Side-chain recognition between a nanobody and a D-alanyl carrier protein

The target was the D-alanyl carrier protein of Streptococcus pneumoniae: MDIKSEVIEIIDELFMEDVSDMMDEDLFDAGVLDSMGTVELIVEIENRFDIRVPVTEFGRDDWNTANKIIAGIVELQNA

The starting nanobody, numbered sequentially along its chain, was: QVQLQESGGGLVQAGGSLRLSCAASGNIGIILKSGWYRQAPGKEREFVAGIRFLGGIDYADSVKGRFTISRDNAKNTVYLQMNSLKPEDTAVYYCAVGELEIGDTLELLIYWGQGTQVTVSS

The two are predicted to dock like this:
Amino acid sequence: MDIKSEVIEIIDELFMEDVSDMMDEDLFDAGVLDSMGTVELIVEIENRFDIRVPVTEFGRDDWNTANKIIAGIVELQNA
Amino acid sequence: QVQLQESGGGLVQAGGSLRLSCAASGNIGIILKSGWYRQAPGKEREFVAGIRFLGGIDYADSVKGRFTISRDNAKNTVYLQMNSLKPEDTAVYYCAVGELEIGDTLELLIYWGQGTQVTVSS
């Protein structure tokens, strides 16, 4: 399963939201994600992709769309 | 597609400073990495400095402590502040960006600027 499909699946599993038609929309503004949800999302991403997300090094704007989440995962897998 | 406009090159005496800019325009998606390369006559193009999507910064050893890369995401612009310039810094400086295209597959698209001449006289 590719990174894009896995991210869509994770968001659906955690938040009961299908973001496949809103990949560039701000997930906080859309009500999909909040501060607690961000913690849950990071943990799931770390487990699914076997990476470590350095939460202290980037803020909300770095992860506020599904496509940015994908880009962050790509960068962390290649780091 | 992305167009890159470089500026800030020129002639400067050793010990001087220059600031390069690279403005991206067009249909800009997610920039996974951007930065600067340089090529002196008769030499291969070499990495100078880069900044990654999550803010990580990398420098070539030859420029550490003298050059500073930064970006302004609102302006889609990357900067290279070059201080304490030496004659060996003389080269054509190229801006490069890697755009992540997210569709059915993930693709990295590389765009290059046309280059700007930096000449450091002794």

All structures and outcomes described here were computed from models of the interface, and none was measured.

The first design changed the binder's leucine 100, in CDR3, to glycine, and it was predicted to bind far worse than the starting nanobody. Leu100 had rested against Ala71 on a target helix, and without it no reliable complex emerged. Alanine offers only a methyl group, so the binder probably had to supply the bulk to fill this space.

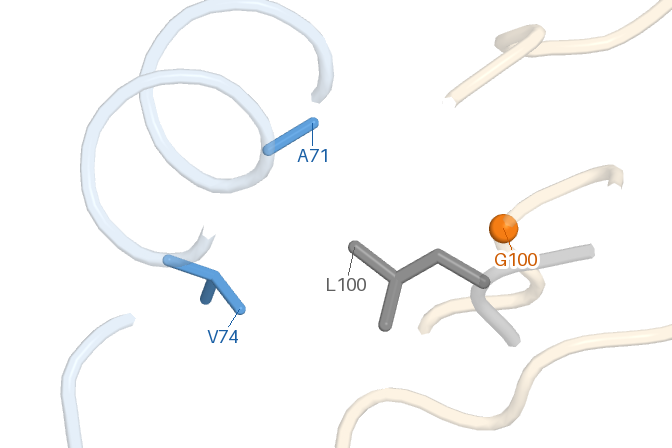
Leucine 100 to glycine is shown near target Ala71 and Val74, with the old side chain gray, the new one orange and target residues blue. Throughout, dashed lines are the polar contacts of just the one model drawn; the discussion ignores those that don't recur across predictions.

Changing isoleucine 30 to arginine, in CDR1, was classed as strongly reducing predicted affinity. Ile30 had lain against the target's Asn67, Lys68 and Ala71, whereas the variant could not be placed with confidence. A compact hydrocarbon presumably suited the alanine and the nonpolar stem of the lysine better than a long, charged group did.

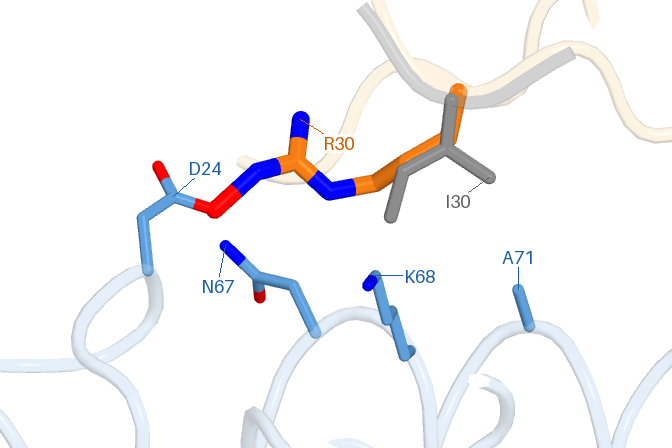
Isoleucine 30 to arginine is shown with target Asn67, Lys68 and Ala71.

Three edits together, isoleucine 30 to serine, leucine 54 to tyrosine and glycine 103 to tyrosine, were expected to be very detrimental to binding. Leu54, in CDR2, had touched the target's Phe58, Gly72, Glu75 and Leu76 and made a backbone hydrogen bond to Glu75. Gly103, in CDR3, had made another to target Lys4. With no dependable pose and all three loops altered, no single edit could be blamed.

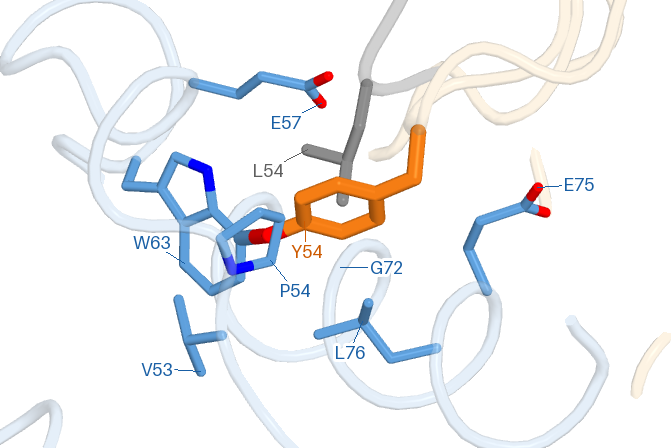
Leucine 54 to tyrosine is shown near target Trp63, Gly72, Glu75 and Leu76.

Changing isoleucine 30 to glutamate, leucine 54 to lysine and glycine 103 to aspartate badly hurt predicted binding. Each new charge might seem to complement a target neighbour: Lys68, Glu75 and Lys4, respectively. Yet the complex became uncertain, suggesting that any attraction failed to repay the loss of nonpolar packing and the cost of stripping water from charged groups.

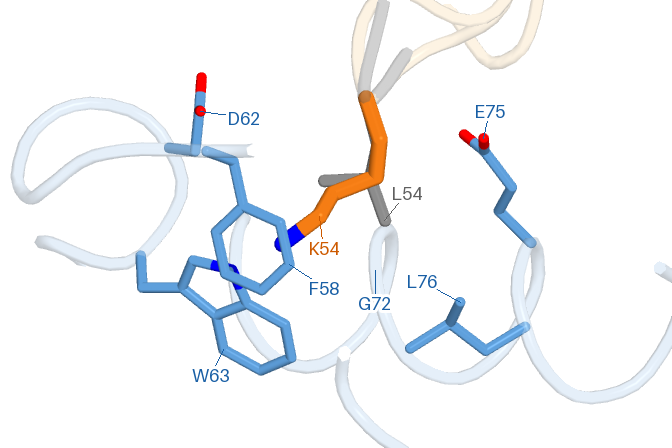
Leucine 54 to lysine, laid onto the earlier design's pose, is shown near target Phe58, Trp63, Glu75 and Leu76.

The model suggested that isoleucine 30 to glutamine, arginine 52 to histidine and glycine 103 to tryptophan left affinity far lower than before. Arg52, in CDR2, had leaned on target Glu75, which a shorter, mostly neutral histidine might complement less well. No convincing arrangement was found, however, and the polar group at 30 or the bulky ring at 103 could equally have been responsible.

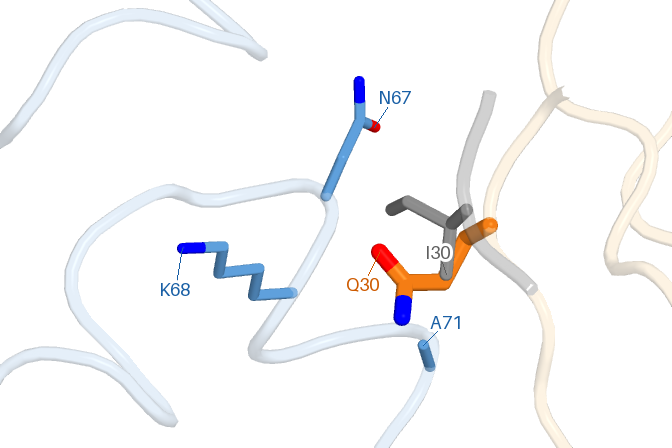
Isoleucine 30 to glutamine is shown with target Asn67, Lys68 and Ala71.

With leucine 32 changed to phenylalanine, in CDR1, the nanobody was predicted to bind better than the starting design, and this variant became the current lead. Leu32 had covered the target's Ala71 and Val74, and the ring kept both while extending to Glu75. This wider coverage of the helix apparently outweighed a lost contact between binder Leu106 and target Ile3.

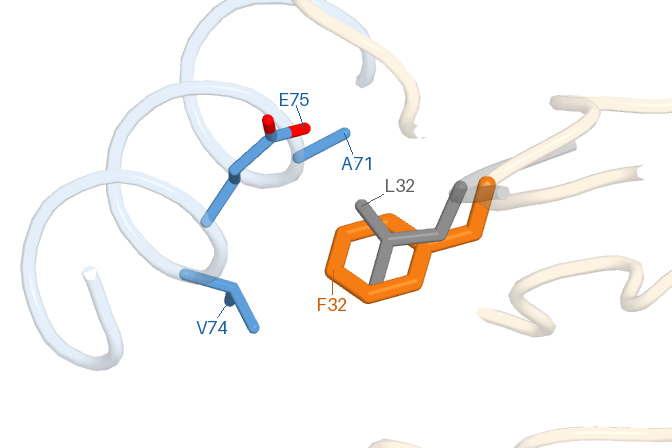
Leucine 32 to phenylalanine is shown with target Ala71, Val74 and Glu75.

The pairing of phenylalanine 32 to leucine with isoleucine 110 to phenylalanine was predicted to be affinity-reducing. The restored leucine touched only target Ala71, giving up Val74 and Glu75, although binder Leu106 recovered target Ile3. Position 110, in CDR3, made no lasting contact in either form. Shorter reach at 32 was the likelier cause, in keeping with the previous design.

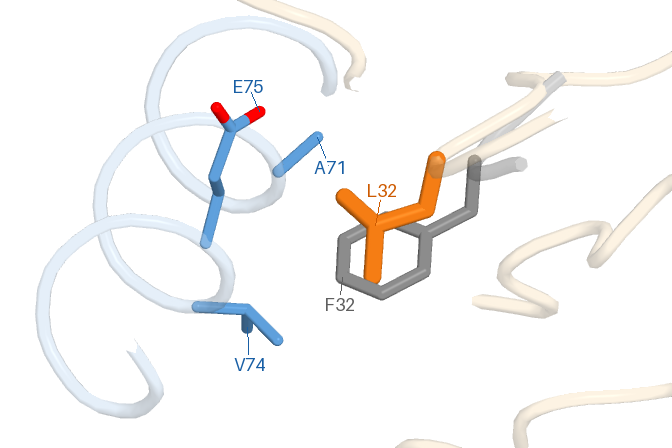
Phenylalanine 32 to leucine is shown with target Ala71, Val74 and Glu75.

Phenylalanine 32 to methionine, with glutamate 99 to aspartate, was expected to benefit binding relative to the current lead, and both edits were carried forward. Met32 retained the target's Ala71, Val74 and Glu75, while binder Leu106 again met target Ile3. A flexible thioether chain may have supplied the ring's reach with less crowding. Position 99, in CDR3, stayed clear of the target, but an indirect contribution could not be excluded.

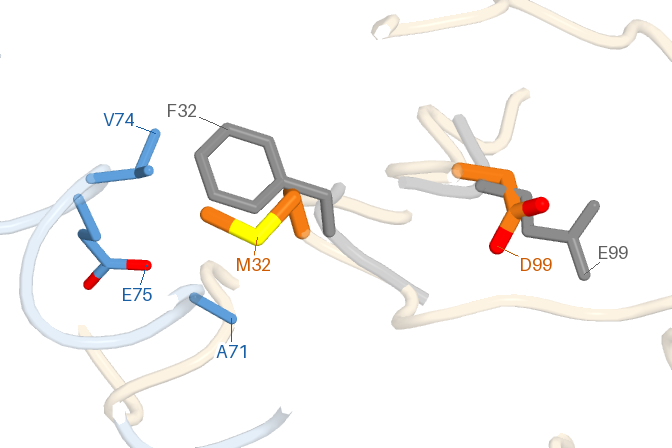
Phenylalanine 32 to methionine and glutamate 99 to aspartate are shown with target Ala71, Val74 and Glu75.

Changing arginine 52 to tyrosine and leucine 54 to asparagine was computed to harm binding severely. In the current lead, Arg52 lay against target Glu75, and Leu54 nestled among the target's Trp63, Gly72, Glu75 and Leu76. The variant had no trustworthy pose. It had lost both a positive charge beside an acid and a hydrocarbon in a largely nonpolar site, and either might have mattered.

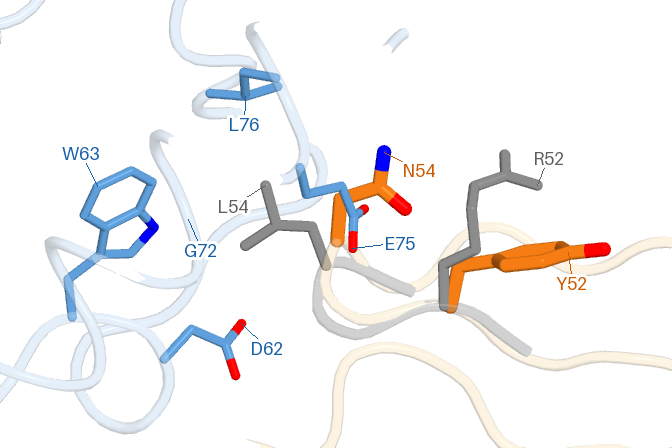
Arginine 52 to tyrosine and leucine 54 to asparagine, laid onto the earlier design's pose, are shown near target Trp63, Glu75 and Leu76.

According to the model, arginine 52 to lysine left affinity about where it was, and the current lead kept its arginine. Lysine lay against target Glu75 just as arginine had. A long, positively charged side chain thus seemed sufficient, with no special need for the guanidinium group.

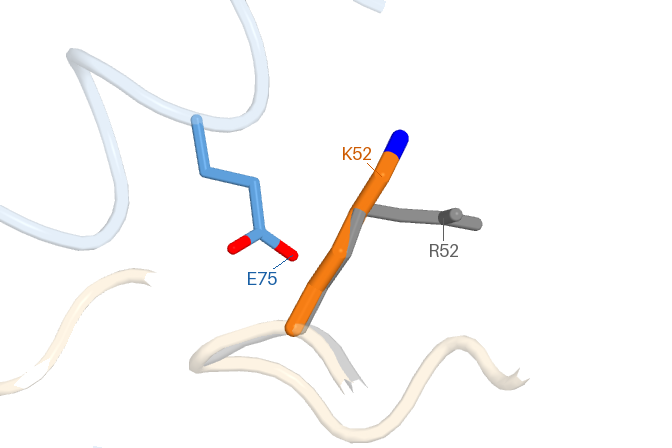
Arginine 52 to lysine is shown beside target Glu75.

A design changing leucine 100 to isoleucine was predicted to bind worse than the current lead. Ile100 failed to keep the contact with target Ala71, and binder Leu106 also parted from target Ile3. Isoleucine is the same size as leucine but branches nearer the backbone, so shape and reach appeared to matter, as the glycine variant had also suggested.

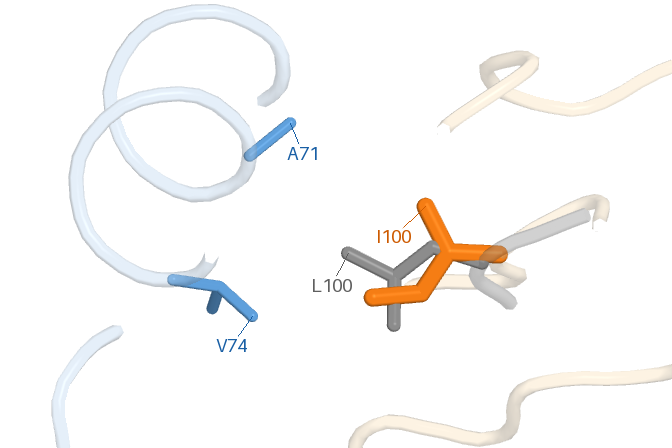
Leucine 100 to isoleucine is shown near target Ala71 and Val74.

Isoleucine 102 to leucine with glycine 103 to glutamine, both in CDR3, was classed as lowering predicted affinity. Ile102 had spanned the target's Asn67 and Ile70, but leucine held only Asn67. Gln103 merely grazed target Lys4, where glycine had made its backbone hydrogen bond. Either loss could have loosened the loop.

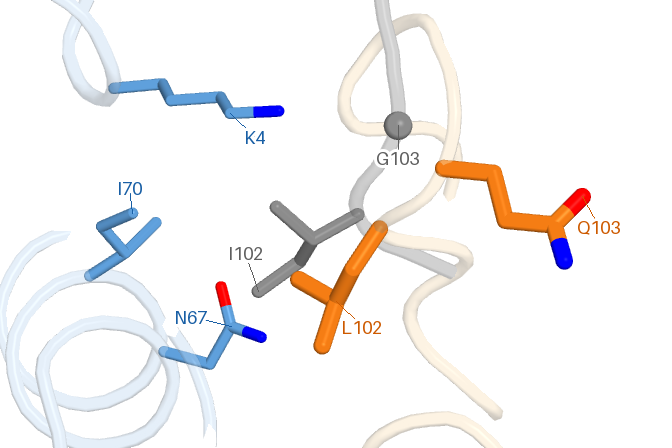
Isoleucine 102 to leucine and glycine 103 to glutamine are shown with target Lys4, Asn67 and Ile70.

Leucine 54 to tryptophan, glycine 103 to aspartate and leucine 106 to tyrosine were together expected to be highly detrimental to binding. Leu106, in CDR3, had bridged the target's Ile3 and Ile70, a natural site for an aliphatic side chain. Large rings may have crowded this site or that of Leu54, and aspartate may have disturbed the bond to target Lys4, but the modelled complex was too uncertain to tell.

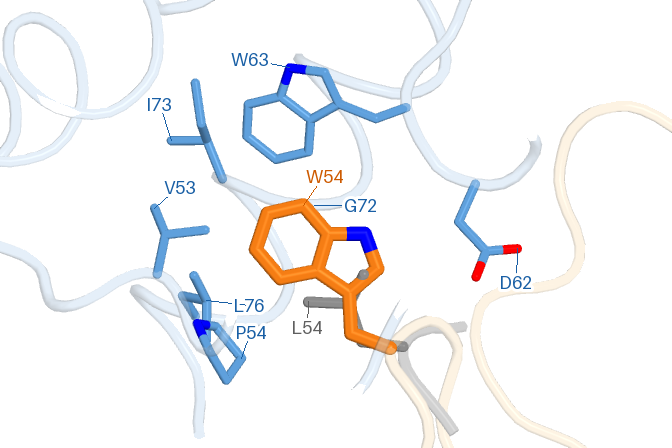
Leucine 54 to tryptophan is shown near target Trp63, Gly72 and Leu76.

The isoleucine 102 to proline edit greatly hurt predicted binding. Proline kept target Asn67 but lost Ile70, and the disruption spread: binder Gly103 lost its hydrogen bond to Lys4, and Leu106 its contact with Ile3. Like leucine, proline missed Ile70, and its ring probably also forced a different shape on the loop's backbone.

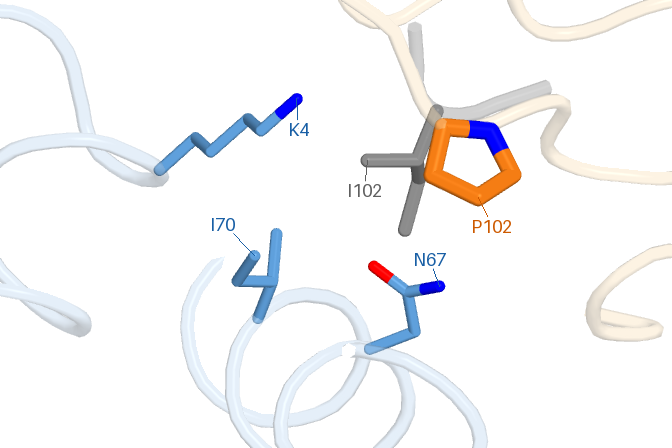
Isoleucine 102 to proline is shown with target Lys4, Asn67 and Ile70.

The model indicated that isoleucine 30 to glycine, phenylalanine 53 to tyrosine and leucine 106 to lysine left affinity much lower than before. Phe53, in CDR2, had covered the target's Lys68, Ala71 and Gly72, with its backbone hydrogen-bonded to Glu75. No credible pose remained. The added hydroxyl could not be judged separately, since the design also removed the packing of Ile30 and put a charge where Leu106 had met two target isoleucines.

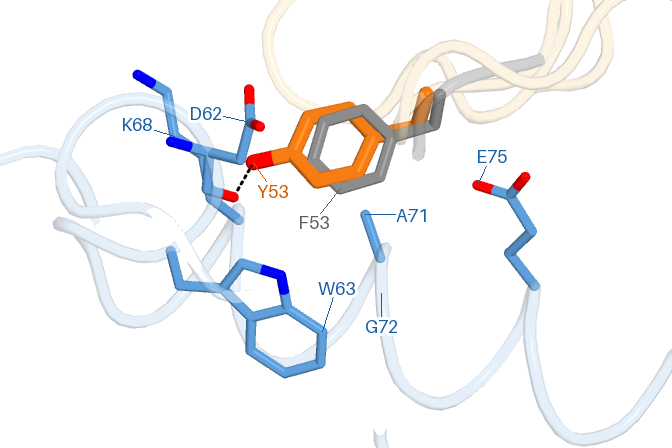
Phenylalanine 53 to tyrosine is shown near target Lys68, Ala71, Gly72 and Glu75.

With glycine 98 changed to threonine, aspartate 104 to asparagine and leucine 108 to glutamate, all in CDR3, the nanobody was predicted to bind better, and it became the current lead. Position 98 had no persistent target contact before or after. Asp104 had brushed target Asp2, and Asn104 brushed both Asp2 and Lys4, while Glu108 newly skimmed Val74. Relief of repulsion between the two aspartates was plausible, but such faint contacts did not explain the gain or identify its source.

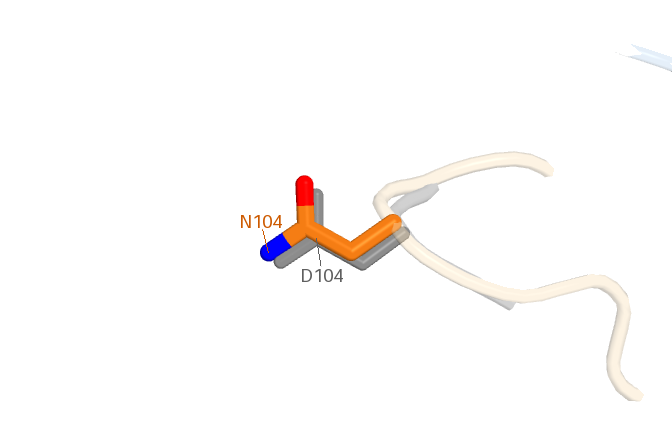
Aspartate 104 to asparagine is shown, with no target residue close enough to be drawn.

The combination of phenylalanine 53 to arginine, leucine 100 to glycine and asparagine 104 to aspartate was predicted to be strongly affinity-reducing. The complex could no longer be modelled reliably. Glycine at 100 had already been very damaging alone, so little could be learned about replacing the ring that covered target Ala71 and Gly72, or about restoring the acid near Asp2.

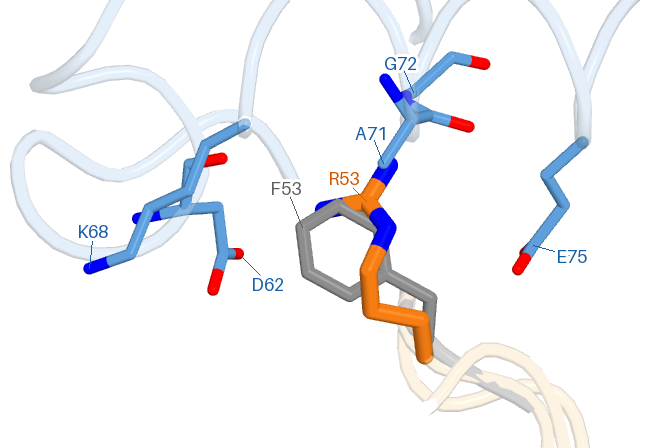
Phenylalanine 53 to arginine, laid onto the earlier design's pose, is shown near target Lys68, Ala71, Gly72 and Glu75.

Glycine 103 to alanine with leucine 106 to aspartate was expected to be very detrimental to binding relative to the current lead. Neither new residue held a stable contact, so the hydrogen bond to target Lys4 and the packing against Ile3 and Ile70 were gone. Aspartate is a poor partner for isoleucines, and even a methyl group may have restricted the backbone at 103, though the two effects were not separated.

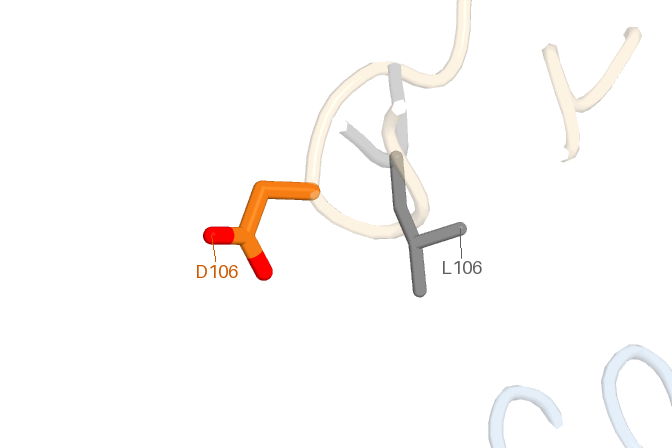
Leucine 106 to aspartate is shown with the old binder laid onto the new pose and no target residue close enough to be drawn.

The best design overall carried Met32, Thr98, Asp99, Asn104 and Glu108. Its interface was modelled with confidence, and it was predicted to bind far better than the starting nanobody. Its sequence was: QVQLQESGGGLVQAGGSLRLSCAASGNIGIIMKSGWYRQAPGKEREFVAGIRFLGGIDYADSVKGRFTISRDNAKNTVYLQMNSLKPEDTAVYYCAVTDLEIGNTLEELIYWGQGTQVTVSS

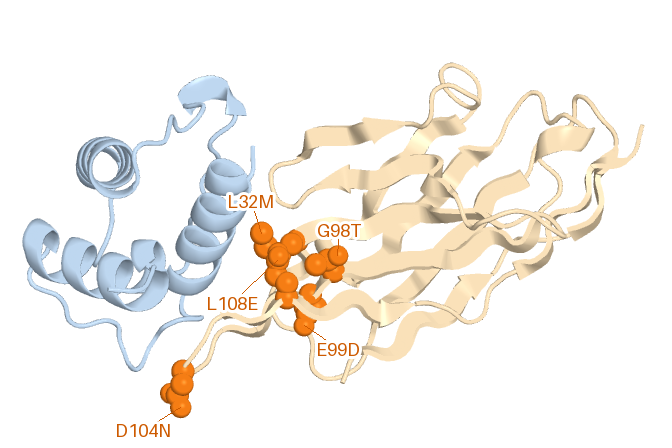
The whole final complex is shown with the target pale blue, the binder pale orange and the side chains that differ from the start as orange spheres.

The predictions favored close nonpolar coverage of the target helix running from Asn67 to Leu76. Target Ala71 was the centre, surrounded by the binder's Ile30, Met32, Phe53 and Leu100. Position 32 did best with a long hydrophobic side chain that also reached Val74 and Glu75, while position 100 preferred leucine's shape. Binder Leu54 occupied the site by Trp63 and Leu76, and Ile102 and Leu106 converged on Ile70. The polar anchors were backbone hydrogen bonds, from Phe53 and Leu54 to target Glu75 and from Gly103 to target Lys4, and either arginine or lysine served at 52.

The predictions disfavored arginine at 30, glycine or isoleucine at 100, and proline at 102. Every design that replaced Phe53, Leu54, Gly103 or Leu106 also fared worse, although always with other edits present, so keeping these residues was the cautious reading. New polar side chains were best accommodated at the margins of CDR3, with the hydrophobic centre left intact.